Researcher: A tryptophan on one of the target's loops stands out at this site, offering a broad aromatic face. The target is a DUF1801 domain-containing protein from Cutibacterium avidum, and the binder is a nanobody.

Target sequence: MSDLLNETLRTHPNLVLVWKWNMPMLTDHGSFIASWSASAKHLALAFEAATLDAFTERIIDEGYTRSKKMWQVRWDQPVPWPLIDDMLGHAIEAKKDCTTFWAR

Starting nanobody: EVKLVESGGGLVQPGGSLRLSCAASGSDDPWFVMGWYRQTPGKQRDLVADIAYGGYTDYGDSVKGRFTISRDNTKNTVYLQMNSLKPEDTAVYYCYGVTDYLQSYWGQGTQVTVSS

Folding the sequences together gives this model.
């Protein structure tokens, strides 16, 4: 978990980690971008619905699982950093002028 | 057809109290976070308070100690108890909610005016 957060912050240094509602969240200019969570079987990557929906086809085509609410990477799969970086970039651009924590 | 409907706004004298309510309907997903922003003309919306499903709360600095947020998960309703109201609290108050799918929704707003 922390290694994934450290790599994300290394490659996207303008993101700021905050704790809200007892959860770690990556933000840009005070607006939500993404969050990581982990279970025994997988890493779950949470993005706002618009970002997740925009990348659903690619997530599936690259061999990963999307549940109704999250994108999942099993611990026996490689971490797909090019896909993660593209999704982060998409969310950052989409929310560049957003002044609320959640999208309007 | 998700809807968030605010009620309880109005005119009150300084030092008075109001209780805002917001009822959410039309979502198949649980509500992760519900809360309130407020906006004065010509300014950005500011966080007033929000509350997550697990009971974790957040408050804007200017309302801490005076406002209390609570929620009733069986009714999908969030409440904002506003005490010791000041003229600076005058604004349009917008209810918002975020589902477990991380989709945000916003109400149409209710006016609160604090004036003698």
């Amino acid at each position: 978990m922390s290694d994934l957060l450290n790599e994300t912050l290394r490659t996207h240094p303008n993101l700021v980690l905050v704790w809200k509602w007892n959860m770690p969240m990556l933000t840009d200019h005070g607006s939500f971008i993404a969050s990581w969570s982990a279970s025994a079987k997988h890493l779950a990557l949470a993005f706002e619905a618009a970002t997740l929906d925009a990348f659903t086809e690619r997530i599936i085509d690259e061999g990963y699982t999307r549940s109704k609410k999250m994108w999942q990477v099993r611990w026996d799969q490689p971490v797909p950093w090019p896909l993660i970086d593209d999704m982060l970039g998409h969310a950052i651009e989409a929310k560049k002028d957003c002044t609320t924590f959640w999208a309007r | 057809e998700v809807k968030l409907v605010e009620s309880g706004g109005g005119l009150v004298q300084p030092g008075g109290s109001l209780r805002l309510s917001c009822a959410a309907s039309g979502s198949d997903d649980p509500w992760f976070v519900m809360g309130w922003y407020r906006q004065t003309p010509g300014k950005q919306r500011d966080l007033v308070a929000d509350i997550a499903y697990g009971g974790y709360t957040d408050y804007g600095d200017s309302v801490k100690g005076r406002f209390t947020i609570s929620r009733d998960n069986t009714k999908n309703t969030v409440y904002l108890q506003m005490n010791s109201l000041k003229p600076e609290d005058t604004a349009v108050y917008y209810c918002y909610g975020v589902t477990d799918y991380l989709q945000s929704y916003w109400g149409q707003g209710t006016q609160v005016t604090v004036s003698s």

Modeller: That tryptophan is the target's W21, and another, W102, lies against the nanobody's CDR3. Numbering runs sequentially along each chain, without an antibody scheme. Every structure here, like every gain, loss or tie, is computed rather than measured.

Researcher: Edits are always to the nanobody. What happens with D58->W in CDR2 plus S104->L in CDR3?

Modeller: The predicted effect is negative. D58 forms a salt bridge with the target's K20, and S104 hydrogen-bonds to the backbone of the target's A103. Neither replacement side chain can do the same job, but this mutant has no reliable placement, and the edits cannot be separated here.

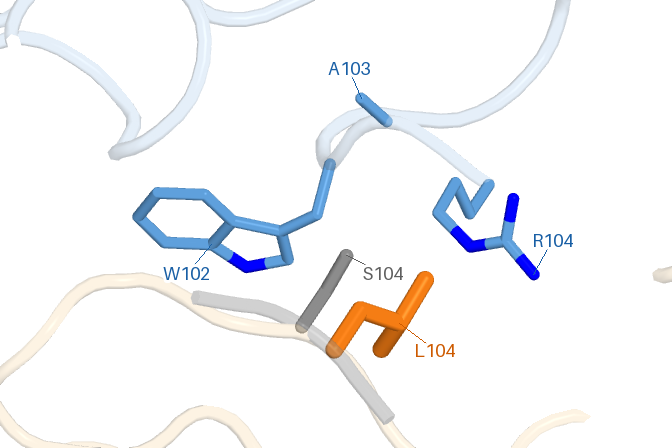
S104->L near target W102, A103 and R104, with the old side chain gray, the new one orange and target residues blue. Each close-up shows one of several predicted models, with close polar atoms joined by dashes; the text goes by what most predictions agree on, which may be fewer bonds.

Researcher: And Y101->H, in CDR3?

Modeller: The predicted effect is neutral. Histidine stays against the target's K68 and K69 but gives up tyrosine's packing on A49 and hydrogen bonds to D53 and R66. The nanobody's R45 also gains contact with target T100.

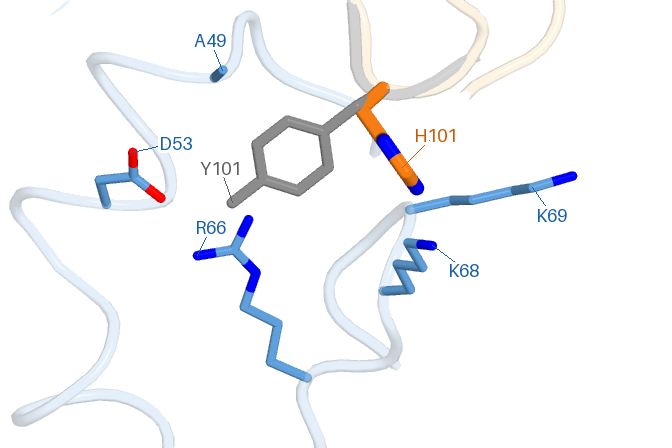
Y101->H among target A49, D53, R66, K68 and K69.

Researcher: What about S104->P?

Modeller: Little changes in the prediction. Proline trades the hydrogen bond for packing on the target's W102 and A103, so that bond appears replaceable.

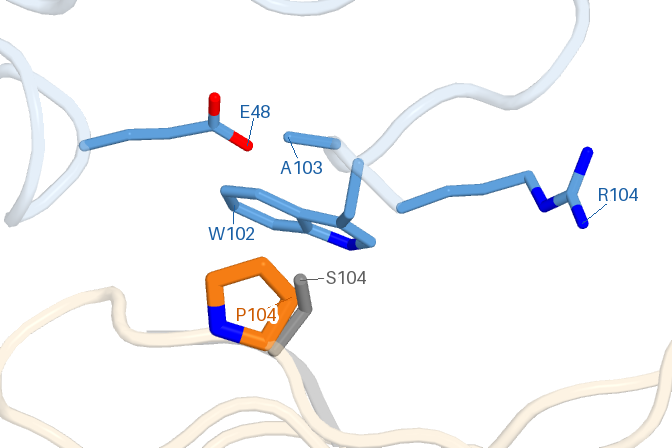
S104->P with target E48, W102, A103 and R104.

Researcher: How does S104->E fare?

Modeller: Its predicted effect is negative, with no dependable binding geometry. Since proline is tolerated, losing serine's hydrogen bond is an unlikely explanation by itself. A longer, charged side chain may fit poorly here.

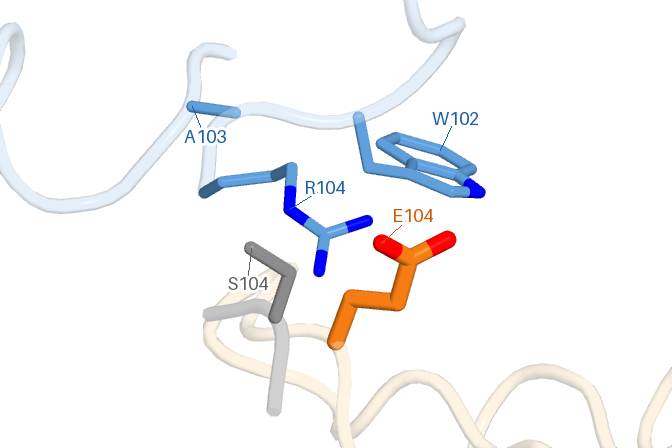
S104->E beside target W102, A103 and R104.

Researcher: Does D100->Q in CDR3 change anything?

Modeller: Overall, the predicted effect is neutral. The salt bridge to the target's K69 dwindles to a glancing contact, and the neighbouring Y101 lets go of target A49, D53 and R66. These polar contacts seem to contribute little, perhaps because water competes for them.

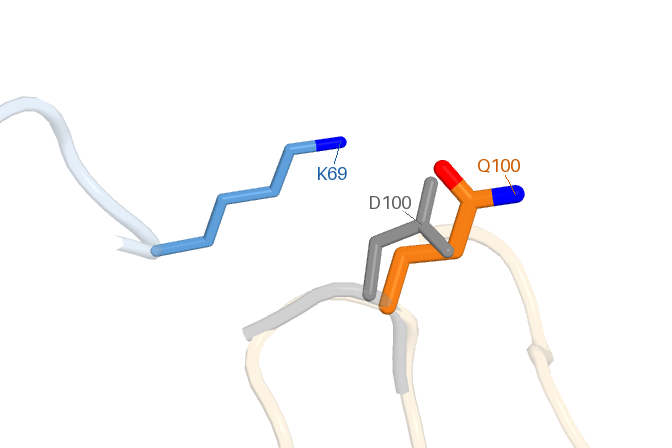
D100->Q next to target K69.

Researcher: What comes of A52->Y in CDR2 with S104->I?

Modeller: Together they have a negative predicted effect. A52 rests on the target's W21, where tyrosine may be too large, while branched isoleucine could crowd target A103. With no trustworthy model of the complex, either could be responsible.

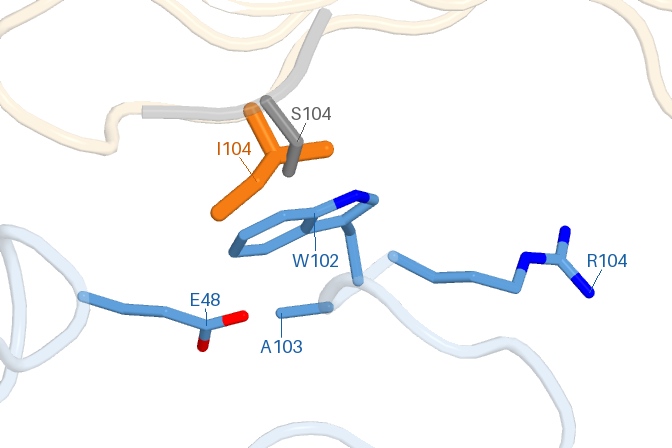
S104->I near target E48, W102, A103 and R104.

Researcher: And Y96->W, at the base of CDR3?

Modeller: Negative, in the prediction. Y96 packs against the target's W102, and the mutant finds no convincing position. Tryptophan is still aromatic, but its larger ring system may not fit that space.

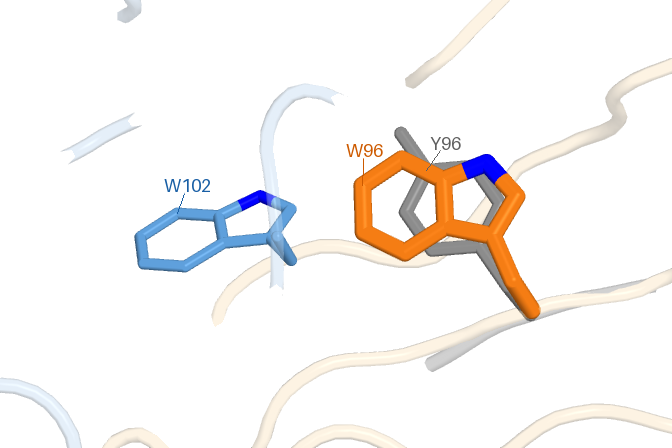
Y96->W beside target W102.

Researcher: What does Y101->F do?

Modeller: It makes no appreciable predicted difference. Without the hydroxyl, the hydrogen bonds go and the ring touches only the target's K68. As with histidine, tyrosine's wider network looks dispensable.

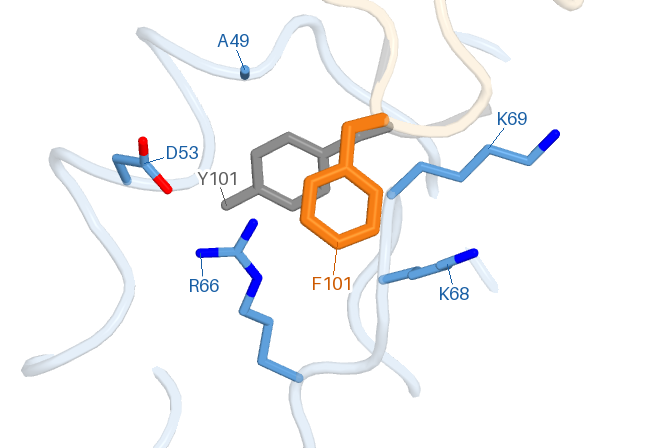
Y101->F with target A49, D53, R66, K68 and K69.

Researcher: How about A52->D?

Modeller: The predicted effect is neutral. Aspartate lies against the target's W21 as alanine does, so this position apparently accepts a charge on a short side chain.

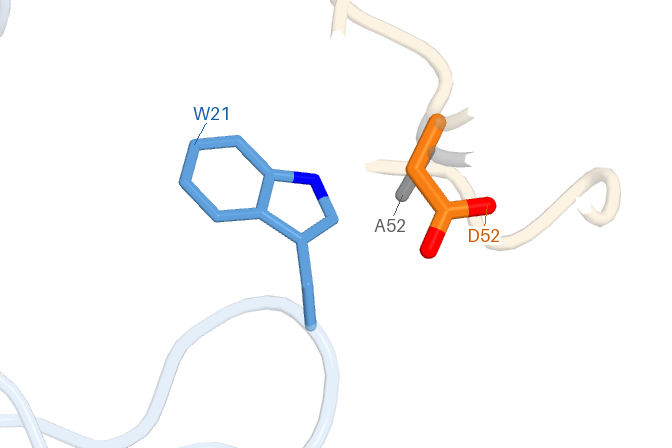
A52->D next to target W21.

Researcher: Suppose Y101->R and S104->Y come together?

Modeller: The predicted effect is strongly negative, and the placement becomes unreliable. Arginine brings positive charge toward the target's K68 and K69, while tyrosine adds bulk where serine meets target A103. This mutant cannot tell us which matters.

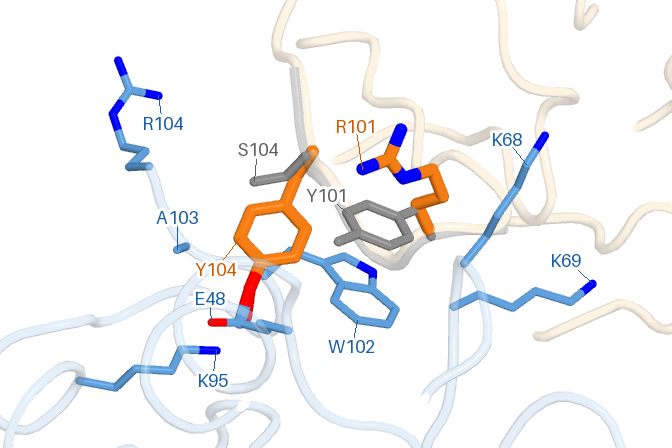
Y101->R and S104->Y near target K68, K69, W102, A103 and R104.

Researcher: What about D58->W alone?

Modeller: A negative effect is predicted, without a credible bound arrangement. Losing the salt bridge to the target's K20, adding bulk, or both could explain it. This edit could account for the earlier paired result, leaving the effect of S104->L unknown.

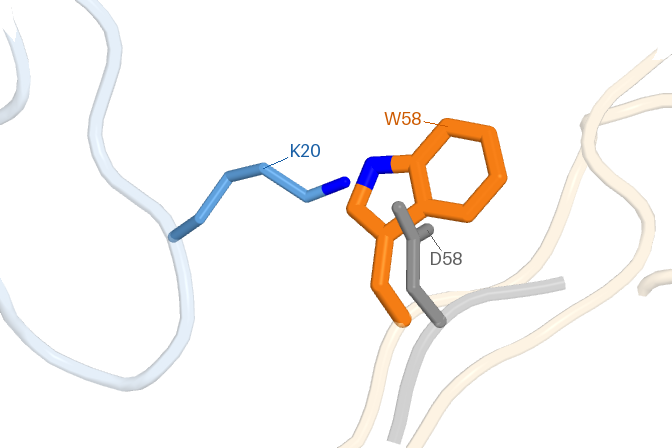
D58->W beside target K20.

Researcher: And Y56->E, in CDR2?

Modeller: That comes out neutral. Tyrosine packs on the target's W21 and N22 and hydrogen-bonds to N22. Glutamate keeps only the W21 contact, which suggests N22 is an optional partner.

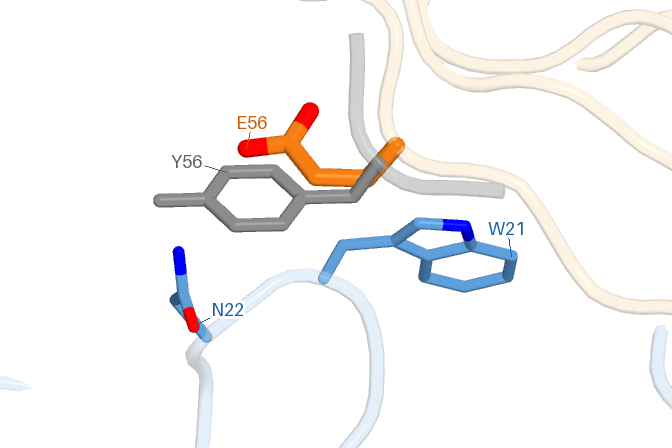
Y56->E with target W21 and N22.

Researcher: What does Y56->I do?

Modeller: The predicted effect is positive, and this mutant replaces the starting design as the running best. Isoleucine also keeps only the contact with target W21. Glutamate does that without a gain, so a compact hydrophobic side chain probably suits the tryptophan's face better.

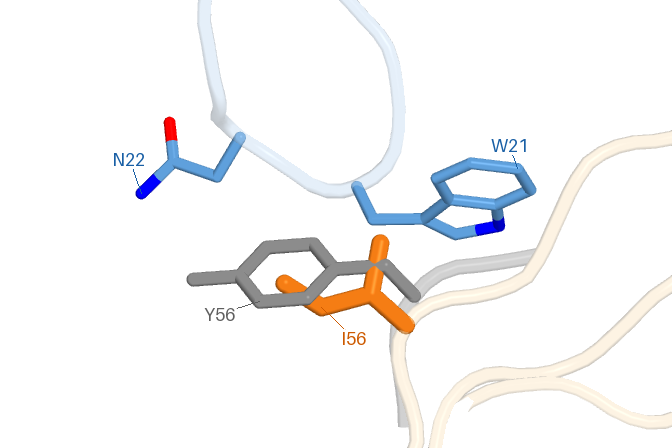
Y56->I with target W21 and N22.

Researcher: On that background, how does Y101->R fare?

Modeller: Here the predicted effect is positive, so the running best now carries I56 and R101. Tyrosine by this point packs only on the target's K68. Arginine keeps that contact and adds a salt bridge to D53, which may outweigh repulsion from nearby R66. That casts suspicion on S104->Y in the earlier pair, although the background differs.

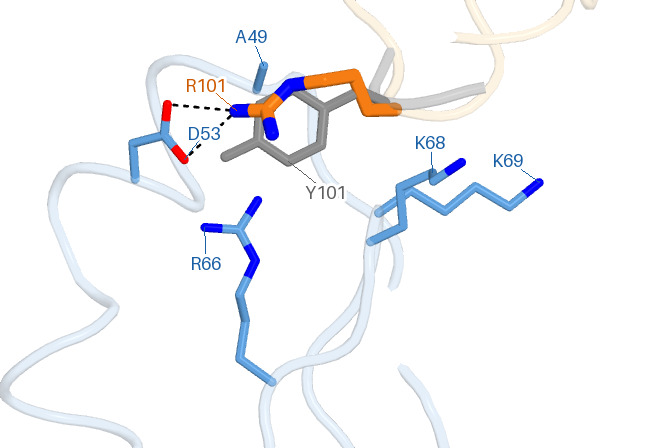
Y101->R among target A49, D53, R66, K68 and K69.

Researcher: What if S104->P is added to those?

Modeller: The prediction stays level. Packing on the target's W102 and A103 again replaces the hydrogen bond, and the running best keeps serine.

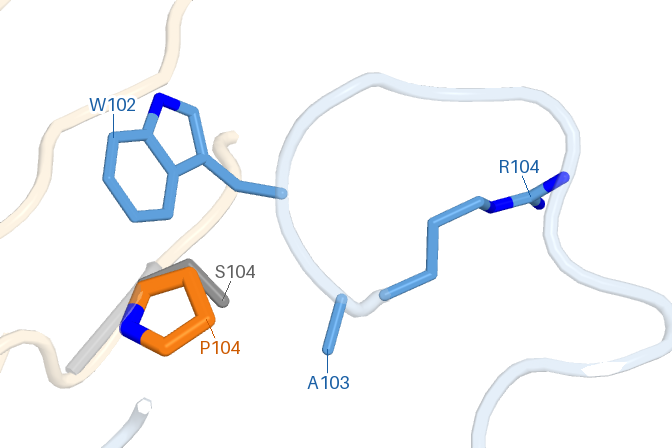
S104->P beside target W102, A103 and R104.

Researcher: What about P30->T in CDR1 with L102->F in CDR3?

Modeller: The pair has a positive predicted effect, and both join the running best. Proline only grazes the target's K68, and threonine makes no lasting contact. Phenylalanine keeps leucine's packing on target F32, A46, F47, K69 and W102 and its backbone hydrogen bond to A49, while losing E48. An aromatic ring may fill this largely hydrophobic pocket better, but threonine could also alter CDR1, so neither edit gets sole credit.

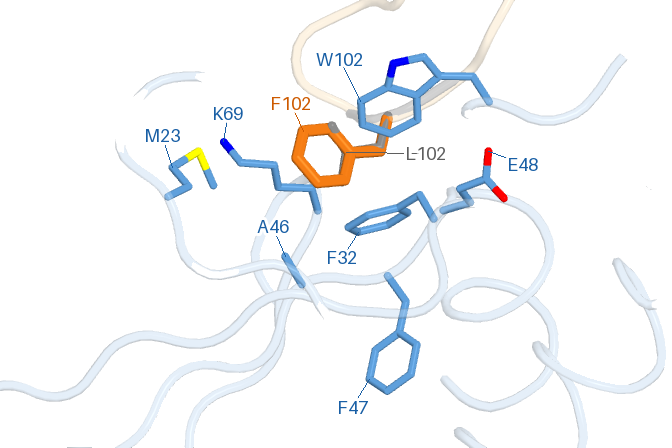
L102->F among target M23, F32, A46, F47, E48, K69 and W102.

Researcher: And S104->P with those in place?

Modeller: Again the predicted effect is neutral. Proline makes the same trade, and the nanobody's V33 gains contact with target W102, without a net benefit. Serine stays.

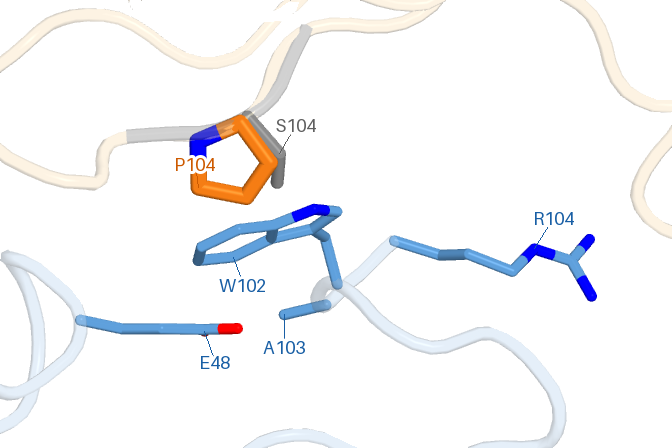
S104->P near target E48, W102, A103 and R104.

Researcher: How do D50->E in CDR2 and F102->A fare together?

Modeller: A large negative effect is predicted, with no reliable placement. Alanine would leave much of the hydrophobic pocket empty, and glutamate lengthens a side chain already against the target's W21. Either or both could be the cause.

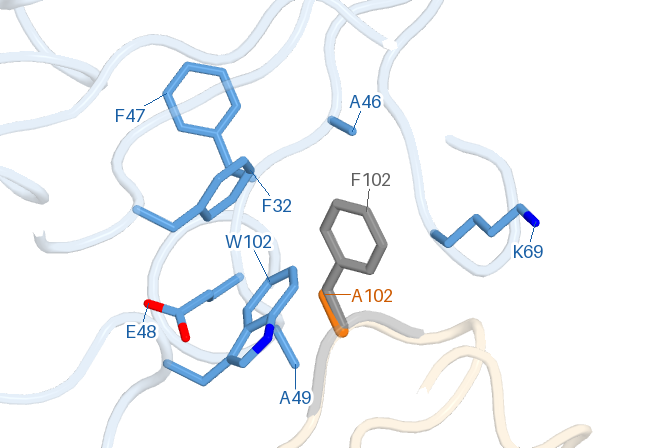
F102->A with target F32, A46, F47, E48, A49, K69 and W102.

Researcher: And Q103->L, in CDR3?

Modeller: The predicted effect is strongly negative. Glutamine and leucine both pack on the target's A49, so the contacts do not explain the drop.

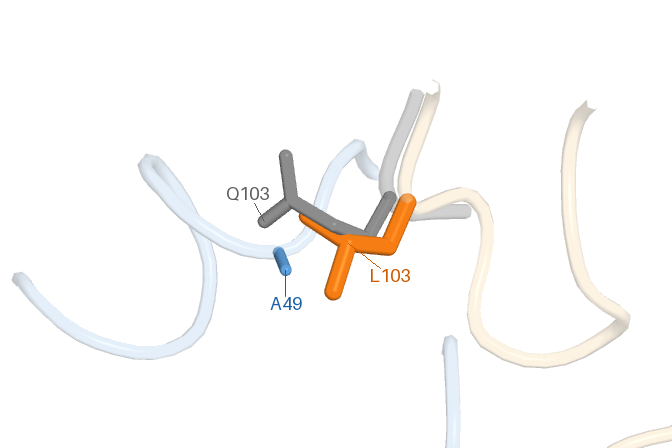
Q103->L next to target A49.

Researcher: Which design is best overall?

Modeller: The one carrying P30->T, Y56->I, Y101->R and L102->F. It is predicted to be far better than the start, with moderate confidence in its interface.

Final nanobody: EVKLVESGGGLVQPGGSLRLSCAASGSDDTWFVMGWYRQTPGKQRDLVADIAYGGITDYGDSVKGRFTISRDNTKNTVYLQMNSLKPEDTAVYYCYGVTDRFQSYWGQGTQVTVSS

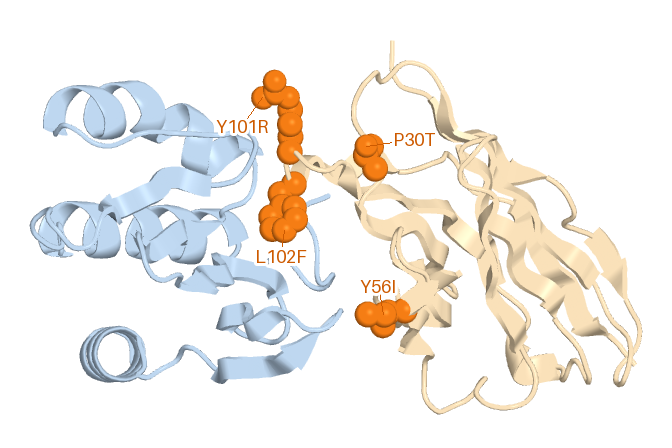
The final complex, with the target pale blue, the nanobody pale orange and side chains that differ from the start as orange spheres.

Researcher: So what does this target want from a binder?

Modeller: The predictions favor covering both tryptophans. The nanobody's F32, V33, D50, A52 and I56 surround target W21, with a compact hydrophobic side chain preferred at 56. Its F32, Y96, V98 and F102 meet target W102. Position 102 seems to suit a large hydrophobic residue, reaching target F32, A46 and F47 while its backbone bonds to A49. Framework residues Y37 and W106 hydrogen-bond to the backbone of the target's terminal loop.

Around that core, acidic nanobody residues meet target lysines: D58 pairs with K20, and D29 and D100 with K68 in the final model, though D100's charge looks dispensable on the starting design. Arginine is favored at nanobody position 101, but its bridge to target D53 is absent from the final model, so the reason is uncertain.

On the nanobody, the predictions favor keeping glutamine at 103 and serine or proline at 104. They argue against tryptophan at 58 or 96, leucine at 103 and glutamate at 104. Bulk at 52 or 104, glutamate at 50 and alanine at 102 are also suspect, although that evidence comes only from paired edits.